Minibinder design against the ADP-dependent NAD(P)H-hydrate dehydratase of Ligilactobacillus equi

Target sequence, possibly a single domain of the enzyme: MLLLTTDILSQVITPRPLLSHKGNFGRVLAIGGSLNFGGAIIMASQAAVYAGAGLVSCATNRANLSALHARCPEVMFLDYHDQKQTLSAIQQNDVIIIGPGLDLDDFGFELLSLVLTYAKEDCPVIIDGSAITLLSQHPFLVNYPSLKRGACKVEPYVL

Starting binder sequence: SNKEKKRLFAEAMDAQIKIMRAKRLLEAAEEDGYMSEEEIEEAEDELEDAADRFRERMEELNN

This is the structural model for those sequences.
């Protein structure tokens, strides 16, 4: 059994401010997850709620719907296979995170490509998890509009 | 200024994600004890840094 320092744990484990009543900022779209890997995108969606987003949508595999709402009932589900709704959400949201738990296949690449092409000019894009790997596998994506105009935050590695 | 607020919020959200990941990792290490002292210290440092960033960005957003 390992002892953690009490000061660090009490500082970070202390209950978060209650922001559950009404978000103080914007609409967030979290894109990720796969048939077997929903935990990472659910956690990212929860983080957006904790940070005070006014409305959070999670675009993910429908297999993750029950777990998403069990953990975060206030987060709106979007089936990311519905291309029309996904594209509309990309164009309407104020902040996008893409990548956590996403598959490294053609579908994952297409989702990343759609985000980098169609996110609003003033929309920050967080590229995380599998999306970082997809970016490294397709380096020409650095020329896409969102990356070219410097709207993306890539964690932790940049191509 | 609205563009700057979106950027600050994205950074706060990213910091919160890192807090949650670090907490999950440290909780797993406490239960199973499979991380070295160095790995635990690195995770604790990351947690503290992310918590500081989250607090700083939220303060800026509220100003």
């Amino acid at each position: 059994m390992l002892l953690l320092t009490t000061d660090i744990l009490s500082q970070v484990i202390t209950p978060r401010p209650l922001l559950s009543h009404k978000g103080n900022f914007g609409r967030v779209l979290a894109i990720g997850g796969s048939l077997n890997f929903g935990g990472a995108i659910i956690m990212a969606s929860q983080a957006a709620v904790y940070a005070g987003a006014g409305l959070v949508s999670c675009a993910t595999n429908r297999a993750n719907l029950s777990a998403l709402h069990a953990r975060c009932p206030e987060v709106m589900f979007l089936d990311y296979h519905d291309q029309k709704q996904t594209l509309s959400a990309i164009q309407q949201n104020d902040v996008i995170i893409i990548g956590p738990g996403l598959d490294l296949d053609d579908f994952g690449f297409e989702l990343l490509s759609l985000v980098l092409t169609y996110a609003k000019e003033d929309c920050p894009v967080i590229i995380d998890g599998s999306a970082i790997t997809l970016l490294s596998q397709h380096p020409f994506l650095v020329n896409y509009p969102s990356l070219k105009r410097g709207a993306c935050k890539v964690e932790p590695y940049v191509l | 200024s609205n563009k700057e607020k979106k950027r600050l919020f994205a950074e706060a959200m990213d910091a919160q994600i890192k807090i949650m990941r670090a907490k999950r990792l440290l909780e797993a290490a406490e239960e199973d004890g499979y991380m070295s002292e160095e790995e635990i210290e690195e995770a604790e440092d990351e947690l503290e840094d992310a918590a500081d960033r989250f607090r700083e960005r939220m303060e800026e957003l509220n100003n």

All structures and binding outcomes here were predicted by computer, and none was measured.

Round 1 made the substitution I17T on the binder's first helix, and predicted binding was far weaker than for the starting design. I17 had rested against the target's A44 and A47, whereas the threonine variant could not be placed reliably on the target. Alanines offer a low, nonpolar surface, which a smaller side chain bearing a hydroxyl probably covered poorly. The starting design remained the running best.

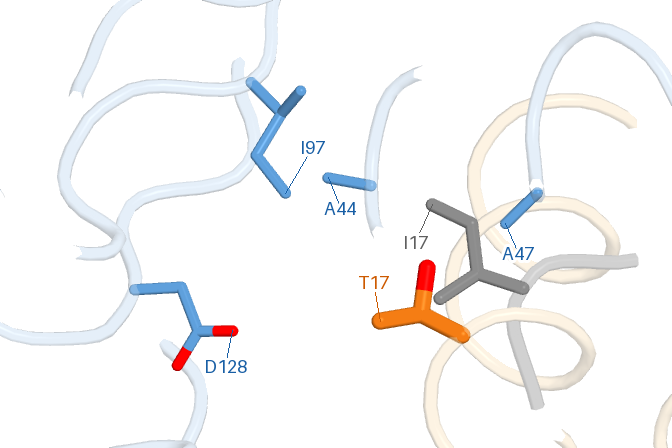
I17T near the target's A44, A47, I97 and D128, with the old side chain in gray, the new one in orange and target residues in blue. Throughout, dashed lines are the polar contacts of just the one model drawn; the description keeps to bonds found in a majority of the models.

Round 2 tried L26F, further along the same helix, and the variant scored far below the running best. The leucine had made no lasting contact with the target, while the phenylalanine reached the target's L4. An added hydrophobic contact does not account for such a loss, though the ring may have fitted badly within the binder itself. L26 was retained.

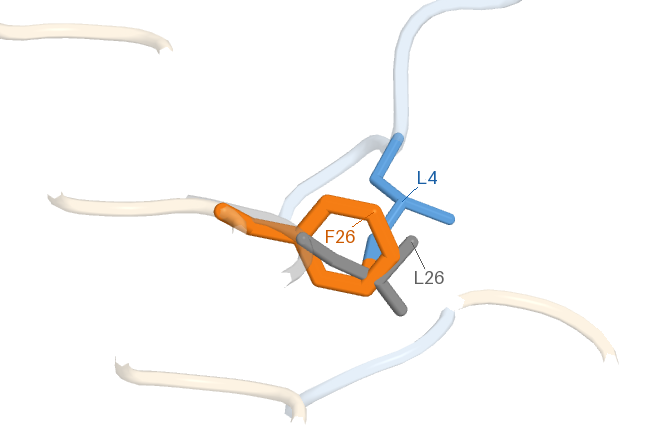
L26F beside the target's L4.

In round 3, E44F on the binder's second helix was predicted to bind worse than the running best. The glutamate had stayed clear of the target. The phenylalanine lay against the target's L4 and I8, and the binder settled in a somewhat altered position. The ring suited those nonpolar partners chemically, but accommodating it may have compromised the fit elsewhere. The substitution was dropped.

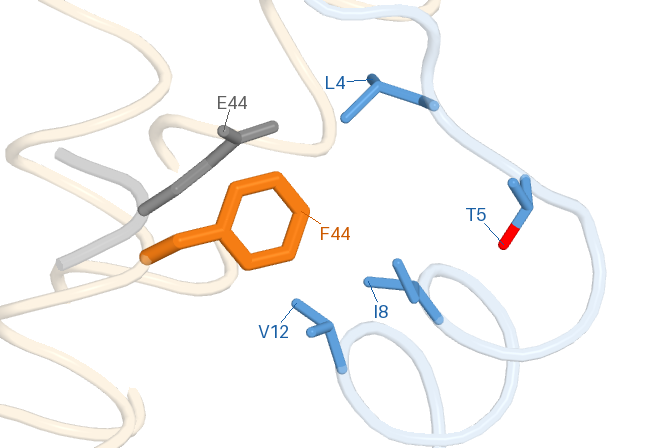
E44F with the target's L4, T5, I8 and V12.

Round 4 introduced L47R, also on the second helix, and predicted binding was essentially unchanged. Neither side chain engaged the target consistently, which may explain why a positive charge could replace a hydrophobic group at no evident cost. The running best kept its leucine.

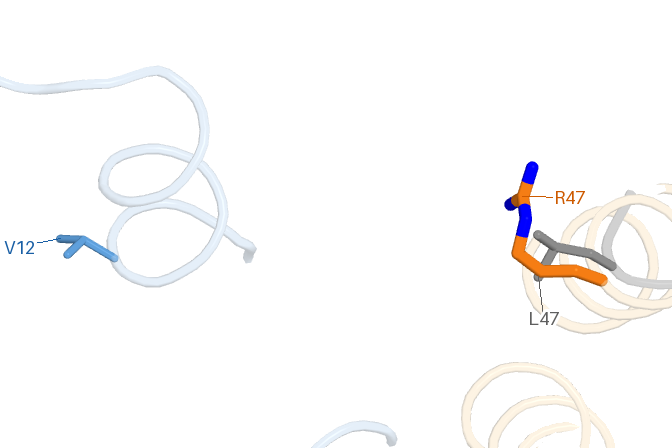
L47R near the target's V12.

D52E, on the second helix, came in round 5 and scored about level with the running best. The substitution preserved the negative charge and lengthened the side chain by one methylene, but the glutamate, like the aspartate, found no regular partner on the target. It was not carried forward.

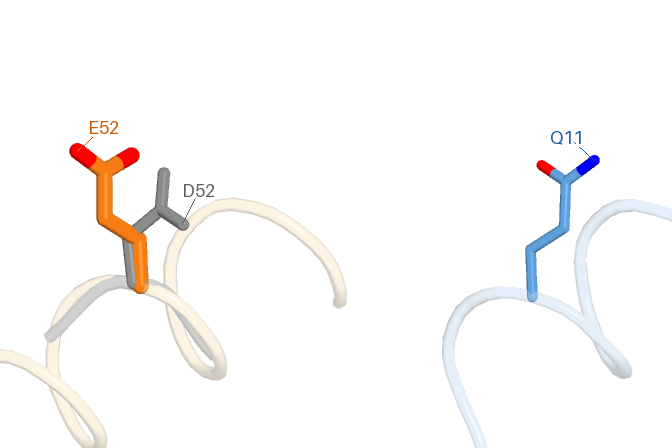
D52E near the target's Q11.

Round 6 returned to binder position 26 with L26K, which was predicted to bind far worse than the running best. The lysine, like the leucine, did not hold on to the target, although the binder's E11 newly met the target's K153 and its R21 met the target's Y157. These contacts leave the loss unexplained. Since both an aromatic and a charged replacement fared badly, the leucine may have helped hold the binder's own helices in shape, and it stayed.

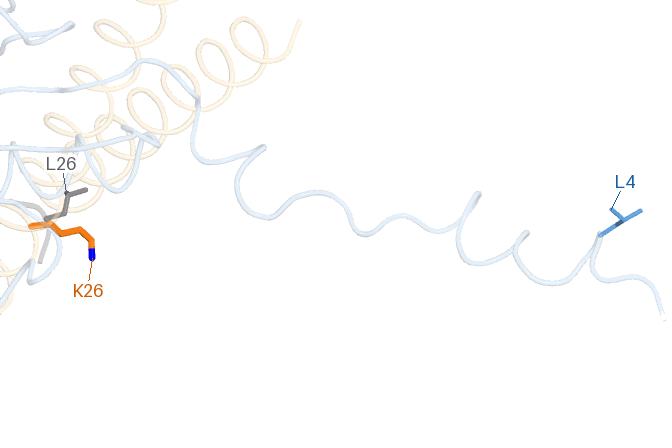
L26K beside the target's L4.

In round 7, the L47V variant underperformed the running best in silico. Neither leucine nor valine made a persistent contact with the target, so the interface offered no explanation. Valine is short, branched at its beta carbon and a poorer helix former than either leucine or the tolerated arginine, so the cost may have arisen in the binder's second helix. The valine was discarded.

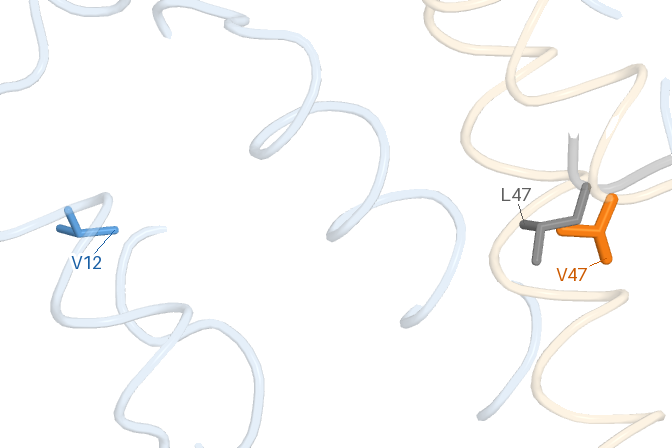
L47V near the target's V12.

Round 8 placed M13N on the first helix, and the substitution was expected to hurt binding greatly. M13 had reached into a hydrophobic patch formed by the target's V28, A48 and I97. With asparagine, the prediction gave no dependable arrangement of the complex. A short amide would probably leave that space unfilled, and those side chains offer it no hydrogen bonds. The methionine was kept.

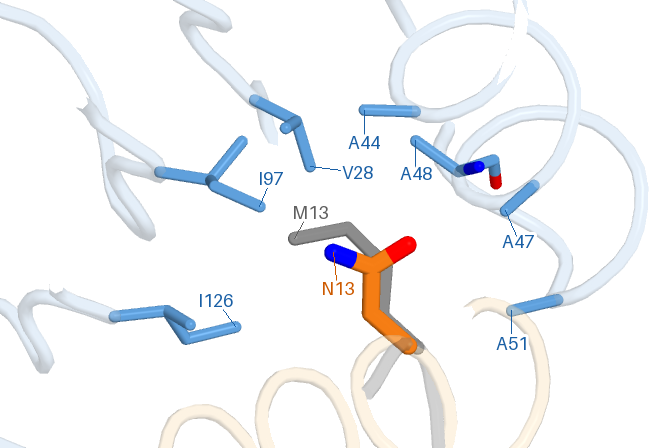
M13N, with the variant laid onto the earlier design's pose, among the target's V28, A44, A47, A48, A51, I97 and I126.

With Q16N in round 9, again on the first helix, predicted binding was much weaker than for the running best. Q16 had lain against the target's A47 and Y50, but the asparagine variant had no convincing docked position. The amide was conserved and only a methylene was removed, which suggested that reach mattered here, perhaps along with asparagine's lower tendency to form a helix. The starting design still stood.

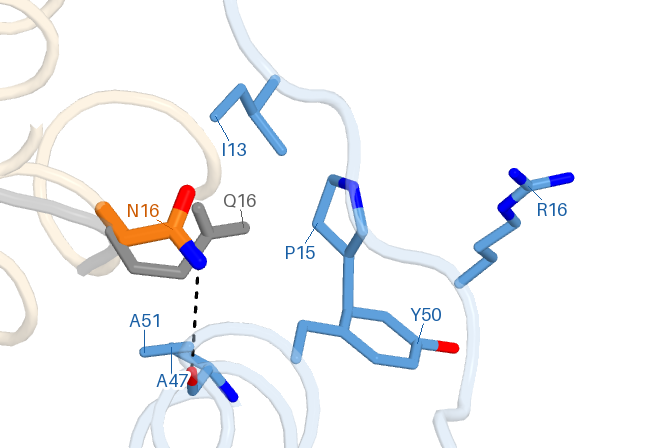
Q16N with the target's I13, P15, R16, A47, Y50 and A51.

With Q16M in round 10, predicted binding was stronger than for the running best. The methionine kept the contacts with the target's A47 and Y50 and added the target's I13. The binder also moved somewhat, and its F54 gained a contact with the target's V12. Read alongside Q16N, this suggested that the site favored a long side chain, preferably a nonpolar one that matched its surroundings. The Q16M design became the running best.

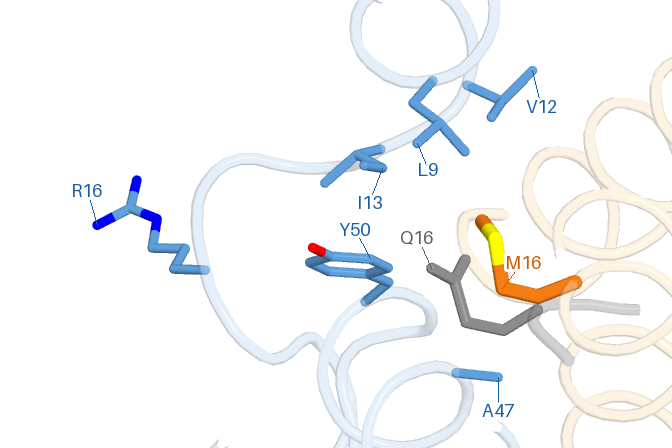
Q16M with the target's L9, V12, I13, R16, A47 and Y50.

Round 11 added F54L, on the second helix, to the Q16M design and scored far below it. F54 had spanned the target's V12 and A51, whereas the leucine touched only V12. The binder's K5 and K6 also lost their contacts with the target's F25. Hydrophobicity alone was apparently insufficient, and the larger ring may have been needed to reach A51 and steady the binder. F54 remained in place.

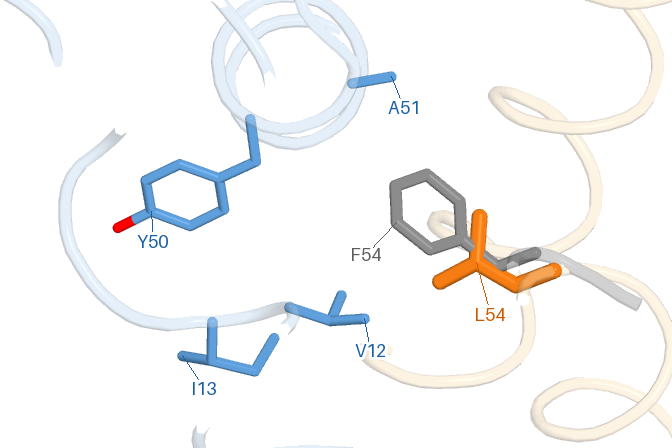
F54L with the target's V12, I13, Y50 and A51.

Round 12 tested E30Q, late in the first helix, and predicted binding was comparable to that of the running best. The glutamate had no sustained contact with the target, and the glutamine merely grazed the target's L4. The negative charge seemed to matter little at this peripheral position. The Q16M design continued unchanged.

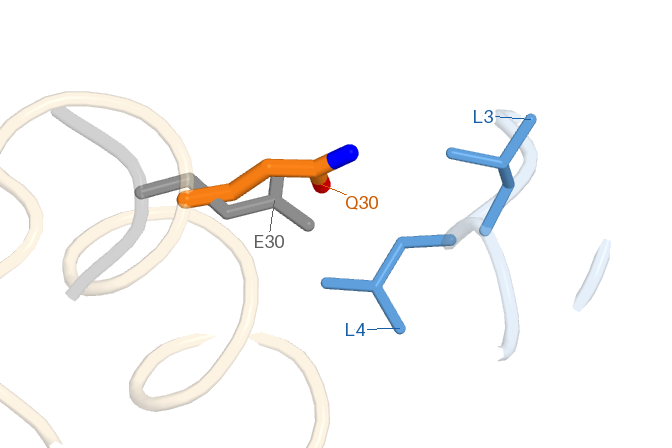
E30Q near the target's L3 and L4.

The substitution in round 13 was E27K, on the first helix, and it was expected to hurt binding. E27 had leaned on the target's L4, a contact the lysine did not keep. The binder's position changed somewhat, separating its L26 from the target's L4 and its K6 from the target's F25. No salt bridge to the target had involved E27, so the charge reversal probably acted indirectly, by unsettling how the helix lay. The glutamate was retained.

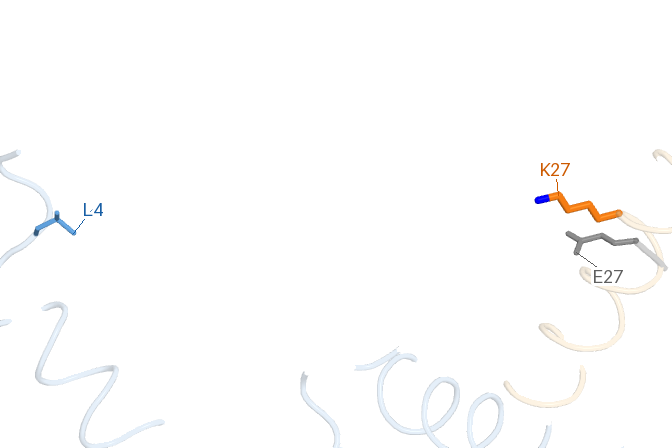
E27K beside the target's L4.

In round 14, L25Q on the first helix scored about the same as the running best. L25 had touched the target's last residue, L159. The glutamine gave up that contact, while the binder's E48 picked up one with the target's L2. Chain ends are often mobile, so these contacts may have been worth little, or the gain may have offset the loss. The substitution was not adopted.

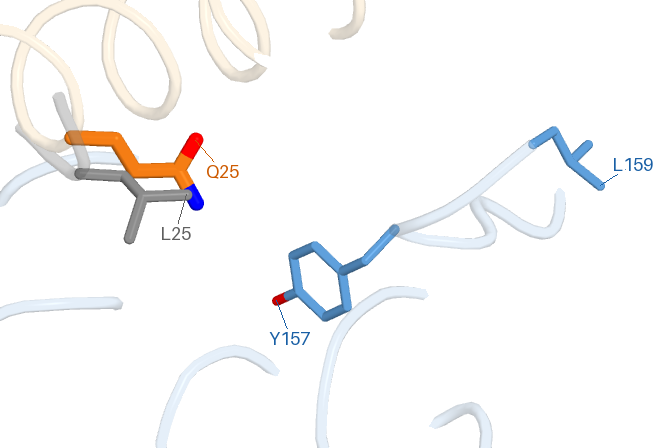
L25Q near the target's Y157 and L159.

Round 15 made F9L, early in the first helix, and the variant outperformed the running best in silico. F9 had contacted the target's L19, V28, A51, G52 and A53. The leucine kept V28, A51 and A53, let go of L19 and G52, and reached the target's V95. The binder's M13 also gained the target's V95, and its M58 gained the target's A51. A more compact hydrophobic side chain plausibly let the neighboring binder residues sit closer. The design carrying Q16M and F9L became the running best.

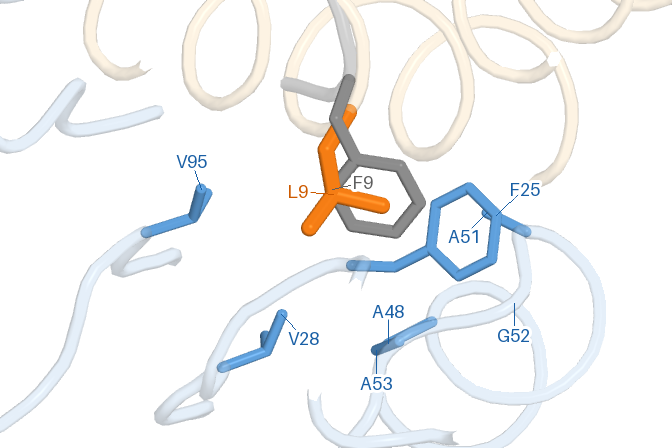
F9L among the target's F25, V28, A48, A51, G52, A53 and V95.

Round 16 put K6E near the start of the first helix, and the variant was predicted to bind far worse than the running best. K6 had formed salt bridges with the target's D94 and D122 and lain against its P124, despite the like charge of the target's K120 nearby. The glutamate variant yielded no trustworthy model of the complex. Reversing the charge most likely turned attraction to the aspartates into repulsion. K6 was kept.

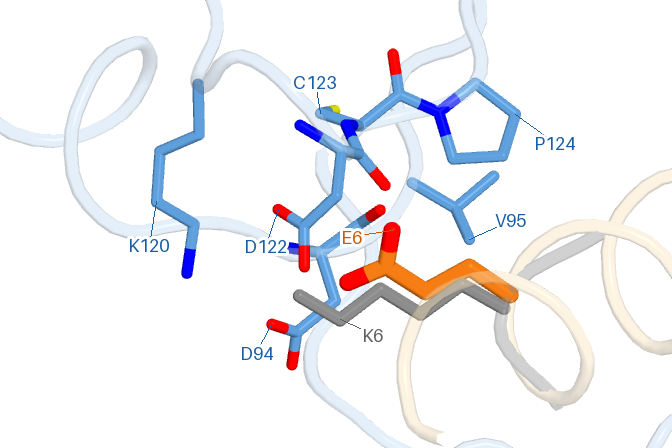
K6E, with the variant laid onto the earlier design's pose, near the target's D94, V95, K120, D122, C123 and P124.

Round 17 revisited binder position 9 with L9A, which scored far below the running best. The leucine had nestled among the target's V28, A51, A53 and V95. The alanine touched only the target's P124, with the binder docked in a different way. A methyl group was probably too small to anchor the helix, so the site seemed to favor intermediate bulk, less than phenylalanine but more than alanine. The leucine stayed.

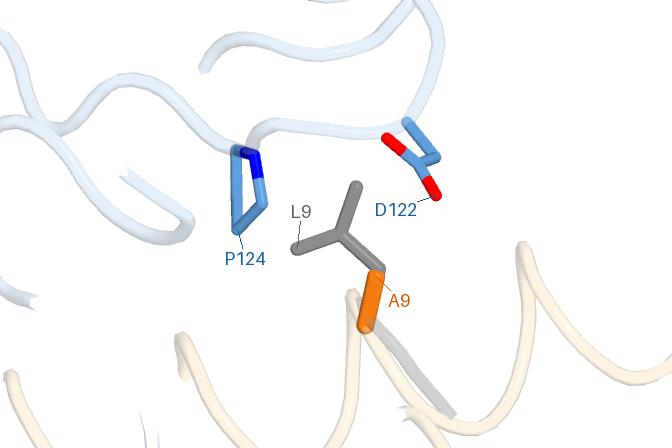
L9A, with the old binder laid onto the new pose, near the target's D122 and P124.

The best design overall carried F9L and Q16M. It was predicted to bind far better than the starting design, and its interface was modelled with confidence.

Final binder sequence: SNKEKKRLLAEAMDAMIKIMRAKRLLEAAEEDGYMSEEEIEEAEDELEDAADRFRERMEELNN

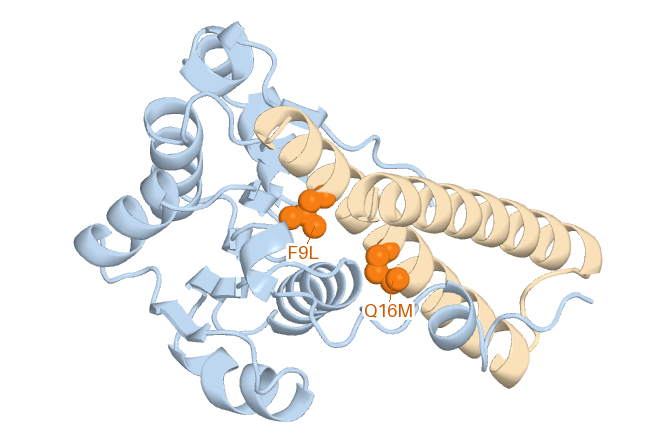
The whole final complex, with the target in pale blue, the binder in pale orange and the side chains that differ from the start as orange spheres.

For this target, the predictions favored a hydrophobic stripe along the binder's first helix, with each side chain sized to its site. Position 9 did best with leucine against the target's V28, A51, A53 and V95, and position 13 with methionine against V28, A48 and V95. Position 16 favored a long nonpolar side chain, methionine, which in the final model met the target's L9, I13, A47 and Y50. Position 17 favored isoleucine over the target's A44 and A47. On the second helix, position 54 preferred an aromatic ring spanning the target's V12 and A51.

The predictions also favored a positive charge at binder position 6, facing the target's D94 and D122. The final model showed the binder's K18 paired with the target's E155, its R21 paired with the target's D128, and its M20 against the target's M43, Q46, A47 and Y50, but those positions were never varied, so their importance was untested.

The changes to avoid, by these predictions, were small or short polar side chains in the hydrophobic stripe, a smaller residue at binder position 54, and charge reversals at 6 and 27. Adding phenylalanine at 26 or 44 created contacts yet weakened predicted binding, and lysine at 26 and valine at 47 were disfavored as well, possibly through the binder's own structure. Peripheral changes at 25, 30 and 52, like arginine at 47, made little difference. The predicted gains came from refining the fit of residues already in the hydrophobic center of the interface.